Mutational design of a nanobody against tRNA 2-thiouridine synthesizing protein A

The target was tRNA 2-thiouridine synthesizing protein A from Thiohalomonas denitrificans.

Target sequence: MVNWIQRMLSRKQEATVLAVPHTVTLPQTGEVTISRTLDCIGAACPRPQLLTMRVLDELEEGEVIELLSDNPATVETLPALMFSQGGTHMATLKRGDHWRIYMRKGVYEVPKKRF

Starting nanobody, numbered sequentially rather than by an antibody scheme: QVQLVESGGGLVQAGGSLRLSCAASGRTSSIYVMGWFRQAQGKEREFVATINWSSGITYYTNSVKGRFTISRDDATNTVYLQMNSLKPEDTAIYYCAALVRGTDGAEGVITSLDYWGQGTQVTVSS

Folding the sequences together gives this model.
Amino acid sequence: MVNWIQRMLSRKQEATVLAVPHTVTLPQTGEVTISRTLDCIGAACPRPQLLTMRVLDELEEGEVIELLSDNPATVETLPALMFSQGGTHMATLKRGDHWRIYMRKGVYEVPKKRF
Amino acid sequence: QVQLVESGGGLVQAGGSLRLSCAASGRTSSIYVMGWFRQAQGKEREFVATINWSSGITYYTNSVKGRFTISRDDATNTVYLQMNSLKPEDTAIYYCAALVRGTDGAEGVITSLDYWGQGTQVTVSS
Repeated sequence: MVNWIQRMLSRKQEATVLAVPHTVTLPQTGEVTISRTLDCIGAACPRPQLLTMRVLDELEEGEVIELLSDNPATVETLPALMFSQGGTHMATLKRGDHWRIYMRKGVYEVPKKRF
Repeated sequence: QVQLVESGGGLVQAGGSLRLSCAASGRTSSIYVMGWFRQAQGKEREFVATINWSSGITYYTNSVKGRFTISRDDATNTVYLQMNSLKPEDTAIYYCAALVRGTDGAEGVITSLDYWGQGTQVTVSS
């Protein structure tokens, strides 16, 4: 009984947000500091998208988040969401059985190459 | 590389309509989002509408919902923005933009590249 309730709750549980800064190296960007990590493993749409928008609203221009997902729909939709919401998709990296998606608050100020 | 060519801008009375077009050419097979942004005098560029190429999912900024419709012609790699019930506050330079899947050649890495048109002026007079 408890295990069944735990499975239902974990499937619907909110993603975890960790505010422990760390540094990662991204293709073509180099070293970046990650301000928040959003653990969305097991989360279904639209939860990762809504959480991303909420967290980015709390951040300052130029801050970067890392989102963990095992959901292909999340991997496919987050770059388009950033494009439409004034953020920047920096990279998506496959790490075994999940993806790490890197997104920055705001667009670069010179839109000649982007936006 | 991708080239974007806008057309359809102009001067129109409030309450009128315009249809913007944007034709994509070049290496268009990697396009996965196209859309429209606008920049009014003295303001930052803002999102207007986008369409996801594979899913057809659309997004609109709140101020244009119900008045603007984005659509795609698959055969010509062209997106349209039908703008109805135009208001003076819709006056802006409208830019077509495309988000293209980039790669650095590494397996399991996805990056994004964006391309922009030159812009077309839309002026709505009262």

All structures and outcomes described here were predicted by computer, and none was measured.

The first design changed binder Asp114 to Pro in CDR3 and gave a large predicted gain. The aspartate had hydrogen-bonded to target Tyr108, whereas proline packed against that residue, as binder Leu99 now did too. This suggested that the tyrosine ring suited a nonpolar partner here. The design became the current lead.

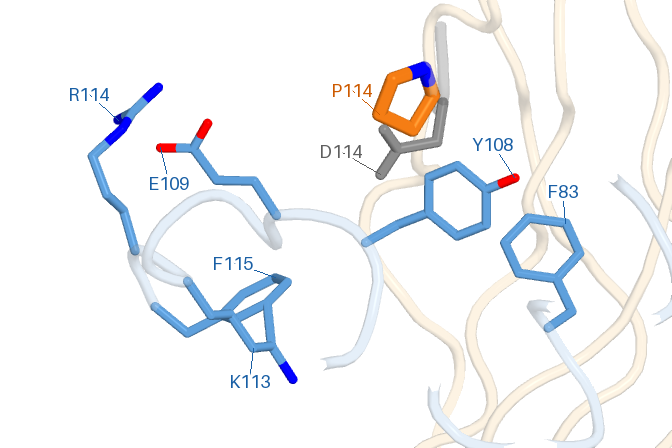
Asp114 to Pro, with the old side chain gray, the new one orange and target residues, including Phe83 and Tyr108, blue. In every panel, a dashed line is a polar contact in that particular model; the text goes by what most predictions agree on, which may be fewer bonds.

Combining Tyr32 to Asp in CDR1 with Leu99 to Asn, Asp104 to Tyr and Gly108 to Lys in CDR3 was predicted to be strongly deleterious. In the current lead, Tyr32 lay against target Pro79, and Leu99 against target Pro79, Phe83 and Tyr108. Polar replacements probably suited this hydrophobic patch poorly, but the mutant could not be placed reliably, and the four effects could not be separated.

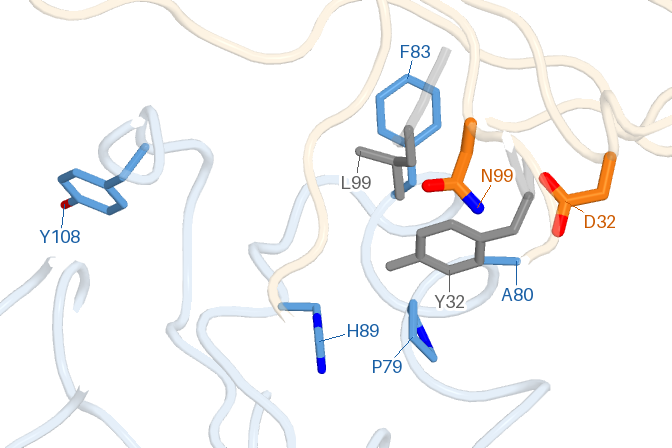
Leu99 to Asn and Tyr32 to Asp, with target Pro79, Phe83 and Tyr108.

Ser55 to Pro in CDR2, with Leu99 to Tyr, Ile110 to Leu and Thr111 to Val in CDR3, brought a large predicted loss. No dependable complex emerged. Tyrosine may have been too bulky for the leucine's site, or the other CDR3 mutations may have disturbed the backbone hydrogen bond between binder Ile110 and target Thr92.

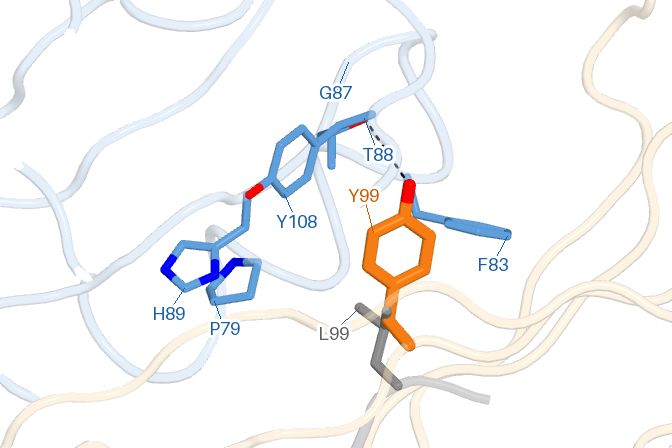
Leu99 to Tyr, with target Pro79, Phe83, His89 and Tyr108.

On its own, Leu99 to Pro was predicted to be highly deleterious. Proline kept the contact with target Phe83 but lost target Pro79 and Tyr108, and binder Pro114 also left that tyrosine. The nanobody shifted, and new contacts, including a salt bridge from framework Arg45 to target Glu109, evidently did not compensate. Proline probably lacked the reach or backbone freedom of leucine.

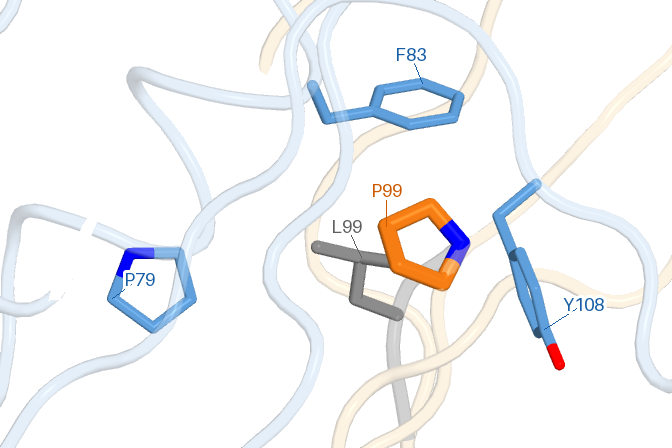
Leu99 to Pro, with target Pro79, Phe83 and Tyr108.

A design pairing Ser54 to Val in CDR2 with Pro114 to Glu gave a predicted loss. Position 54 gave up only a marginal contact with target Glu76. Glu114 lay against target Phe83 instead of Tyr108, while binder Leu99 and Ser112 lost their packing with target Tyr108 and His89, respectively. A charge among aromatic rings was a plausible cause, though it was not tested alone.

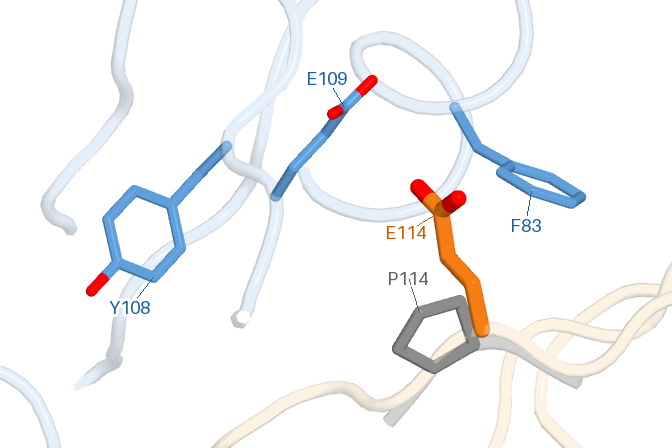
Pro114 to Glu, with target Phe83, Tyr108 and Glu109.

Tyr59 to Phe in CDR2 and Leu99 to Asn together produced a large predicted loss, leaving the binding mode uncertain. Tyr59 had only grazed target Leu81, so the likelier cause was the exchange of a well-packed leucine for a polar amide.

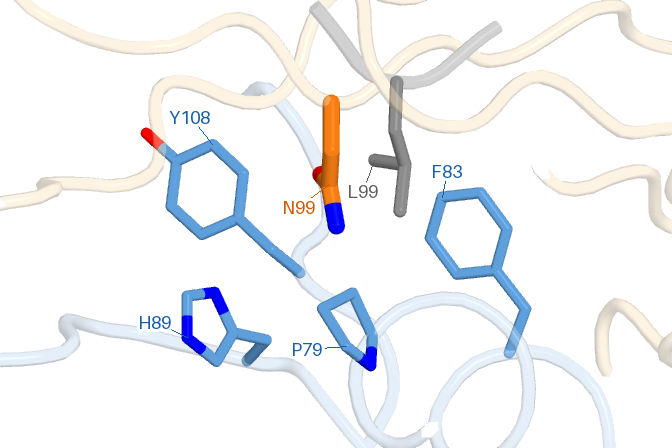
Leu99 to Asn, with target Pro79, Phe83, His89 and Tyr108.

The single mutation Tyr32 to Lys was predicted to be neutral. Lysine gave up the tyrosine's contact with target Pro79, while binder Ile110 gained packing against target Thr92. The ring therefore seemed dispensable, but the current lead was unchanged.

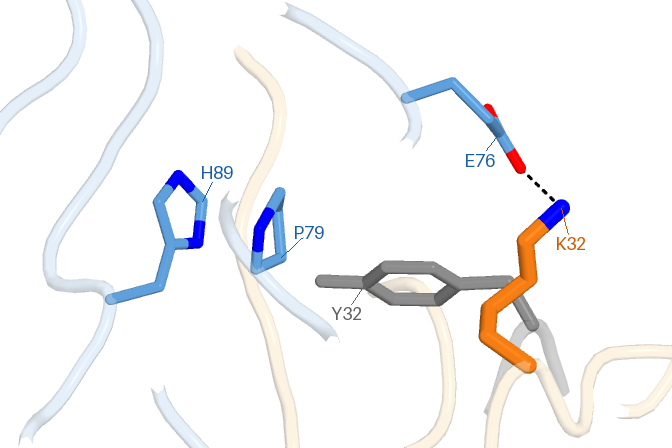
Tyr32 to Lys, with target Glu76, Pro79 and His89.

Tyr32 to Phe, made with Asn52 to Asp in CDR2, yielded a predicted gain. Phenylalanine covered target Ala80 as well as Pro79, although binder Leu99 slipped off that proline. Asn52 had brushed target Glu76, Thr77 and Ala80, whereas aspartate made no lasting contact. The less polar ring may have fitted this helix better, but either mutation could have contributed. Both entered the current lead.

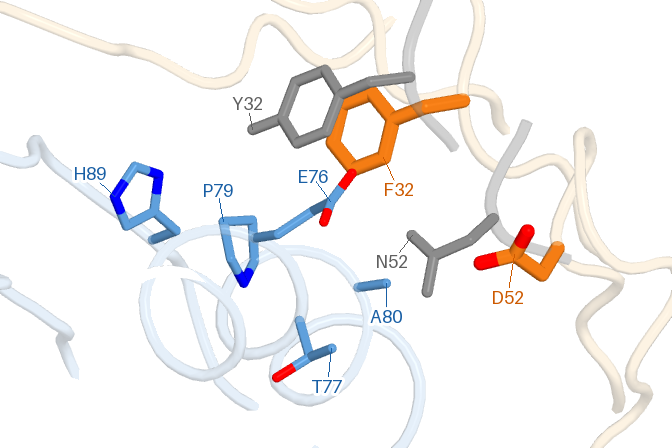
Tyr32 to Phe and Asn52 to Asp, with target Glu76, Thr77, Pro79 and Ala80.

Changing Gly35 to Asn in CDR1 and Leu99 to Met was predicted to be strongly deleterious. Gly35 had lain just within reach of target Phe83, against which Leu99 packed, and the mutant had no trustworthy placement. A new side chain at 35 may have crowded that ring, or flexible methionine may have filled the site less well than branched leucine.

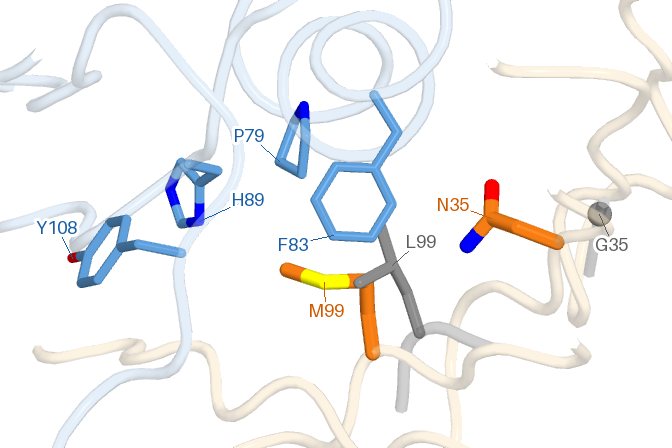
Leu99 to Met and Gly35 to Asn, with target Pro79, Phe83 and Tyr108.

Glu107 to Gly in CDR3 caused a large predicted loss. The complex could no longer be modelled with confidence, yet the glutamate had made no consistent target contact, so the contacts did not explain the result.

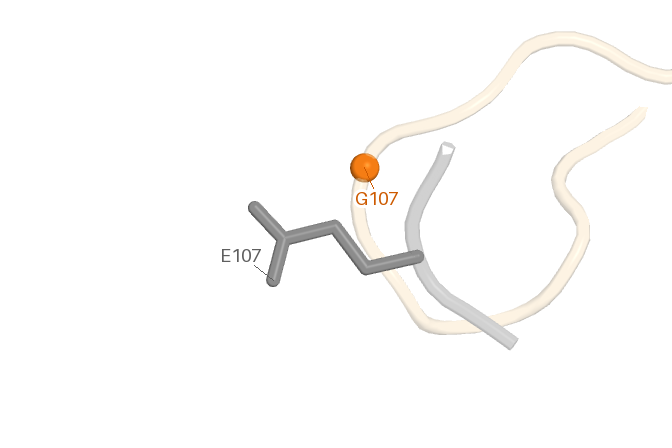
Glu107 to Gly, overlaid on the earlier design's pose, with no target residue near enough to draw.

Ser112 to Ile, also in CDR3, was predicted to be deleterious. Isoleucine still packed against target His89 and Tyr108 and reached Pro79 as well, but it could not keep the serine's hydrogen bond to the histidine. Binder Phe32 and Thr111 also lost their packing with target Ala80 and Ala91, respectively. A small hydroxyl side chain apparently mattered more than added hydrophobic surface.

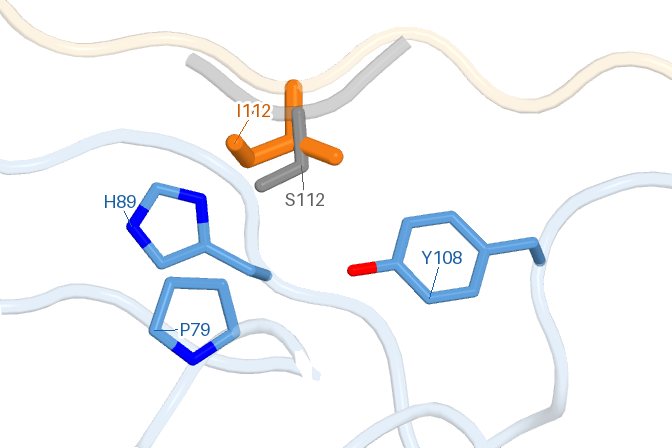
Ser112 to Ile, with target Pro79, His89 and Tyr108.

For Ser55 to Tyr with Pro114 to Leu, the outcome was a predicted loss. Position 55, previously free of the target, now met its Ala73, Glu76 and Thr77, and Leu114 touched target Phe83 in addition to Tyr108. However, binder Phe32, Thr111 and Ser112 each lost a packing contact. The new contacts may have come at the expense of the existing fit.

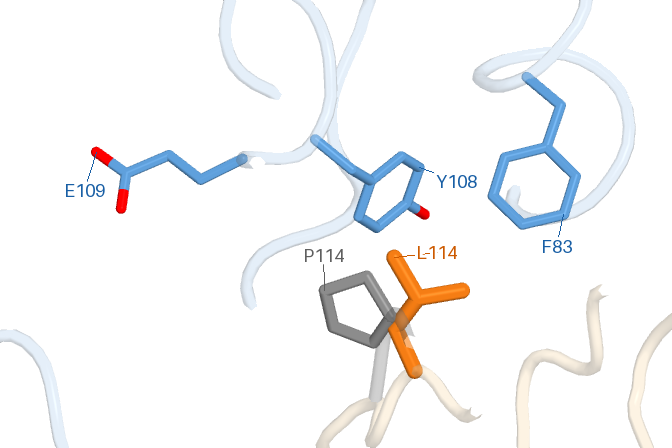
Pro114 to Leu, with target Phe83, Tyr108 and Glu109.

Met34 to Leu in CDR1 with Gly108 to Tyr in CDR3 was predicted to be deleterious. Neither residue at 34 engaged the target, and binder position 108 kept its backbone hydrogen bond to target Lys94. The contacts offered no explanation.

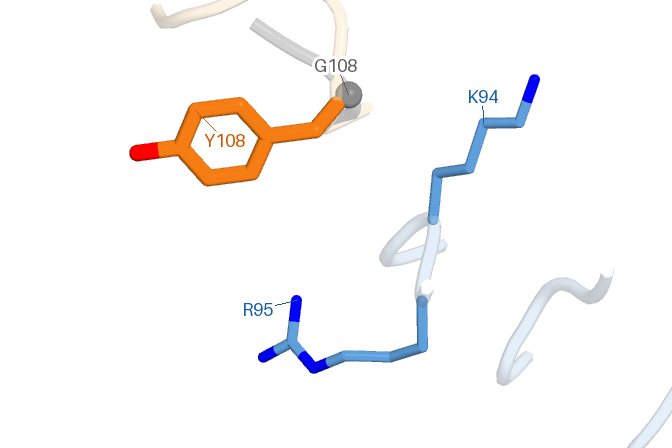
Binder Gly108 to Tyr, with target Lys94 and Arg95.

The next design combined Ala98 to Arg in CDR3 with Glu107 to Gly, for a predicted gain. Arg98, like the alanine, only skimmed target Phe83, and Gly107 came lightly against target Lys94. Elsewhere, binder Arg101 formed a salt bridge with target Glu76, Leu99 regained target Pro79, and Tyr59 packed against target Leu81. Because Gly107 alone had been strongly deleterious in the same background, Arg98 made the difference, perhaps by reshaping the loop. The pair was carried into the current lead.

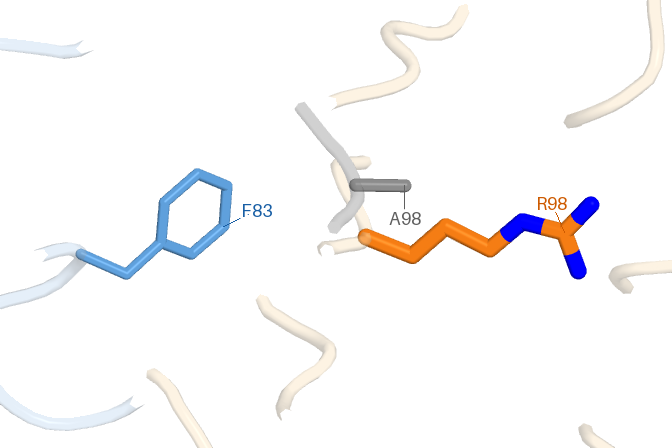
Ala98 to Arg, with target Phe83.

Ala106 to Arg and Gly108 to Glu, both in CDR3, were together predicted to be neutral and were not adopted. Position 106 stayed clear of the target, and position 108 retained its hydrogen bond to target Lys94, which required only backbone atoms.

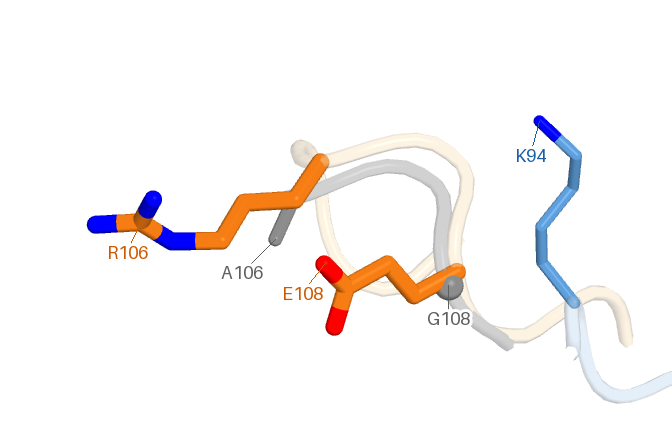
Gly108 to Glu and Ala106 to Arg, with target Lys94.

Arg98 to Val with Val109 to His in CDR3 led to a predicted loss. Binder Val109 had rested against target Pro27 and Leu93. Histidine kept the leucine and hydrogen-bonded to the backbone of target Lys94, but lost the proline. Position 98 remained marginal to the interface. Either poorer nonpolar packing or the removal of the arginine's indirect support could have been responsible.

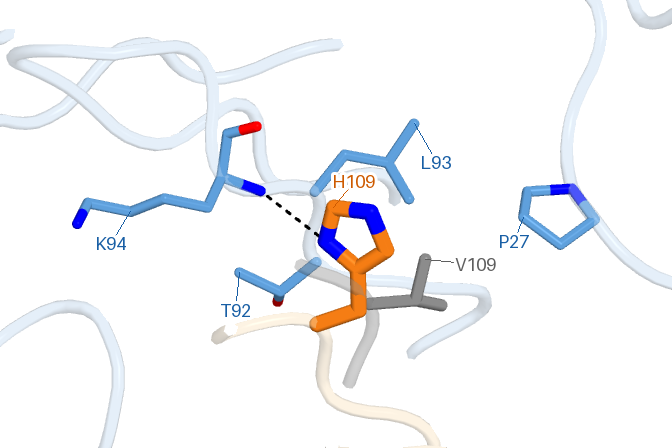
Val109 to His, with target Pro27, Leu93 and Lys94.

Four CDR3 mutations, Gly102 to Leu, Ala106 to Arg, Gly108 to Glu and Leu113 to Gln, were jointly predicted to be beneficial. None made a new target contact. Nearby, however, binder Thr111 settled against target Ala91, and Ser112 traded packing for hydrogen bonds to target Tyr108 and the backbone of target His89. Since the mutations at 106 and 108 had been neutral as a pair, adding Leu102, Gln113 or both probably adjusted the loop. All four were kept.

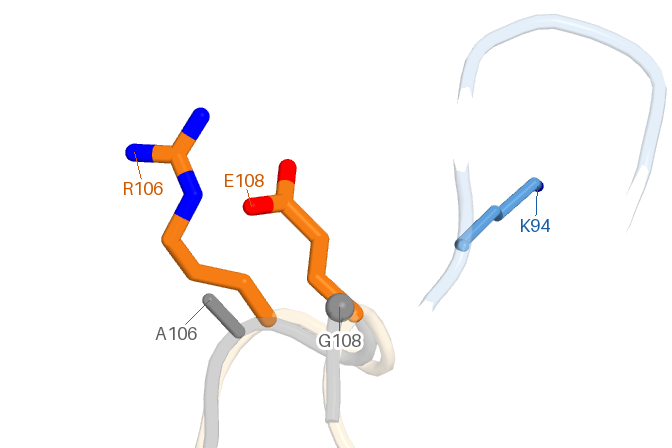
Gly108 to Glu and Ala106 to Arg in the four-mutation design, with target Lys94.

That design was the best overall and represented a large predicted gain over the start, with a confidently modelled interface. It carried Phe32, Asp52, Arg98, Leu102, Arg106, Gly107, Glu108, Gln113 and Pro114.

Final sequence: QVQLVESGGGLVQAGGSLRLSCAASGRTSSIFVMGWFRQAQGKEREFVATIDWSSGITYYTNSVKGRFTISRDDATNTVYLQMNSLKPEDTAIYYCARLVRLTDGRGEVITSQPYWGQGTQVTVSS

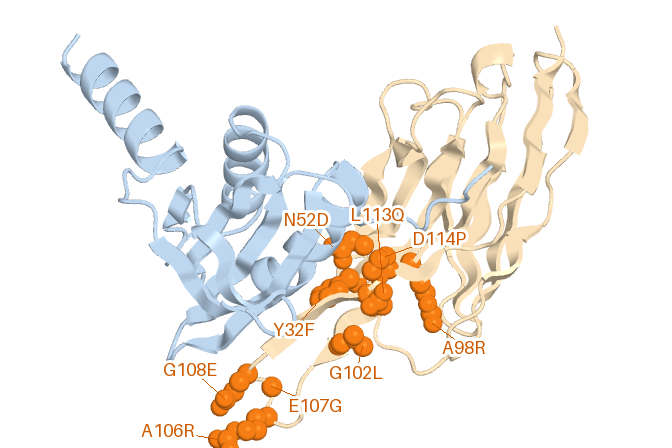
The final complex, with the target pale blue, the binder pale orange and side chains that differ from the start as orange spheres.

The predictions favored a binder that covered target Pro79, Ala80, Phe83 and Tyr108 with closely fitting nonpolar side chains. Binder Leu99 and Pro114 were central, Val33, Phe37, Ala97 and Trp116 completed the enclosure of target Phe83, and Phe32 occupied a more tolerant position. Along the target strand from His89 to Lys94, the models favored backbone hydrogen bonds from binder positions 108 and 110, a nonpolar valine at 109 and a small hydrogen-bonding serine at 112. Binder Arg101 supplied a positive partner for target Glu76.

The predictions argued against replacing Leu99, since every design that did so suffered a large loss, although only proline was tested alone. They also disfavored isoleucine at 112, glycine at 107 without Arg98, and the combinations that removed Pro114.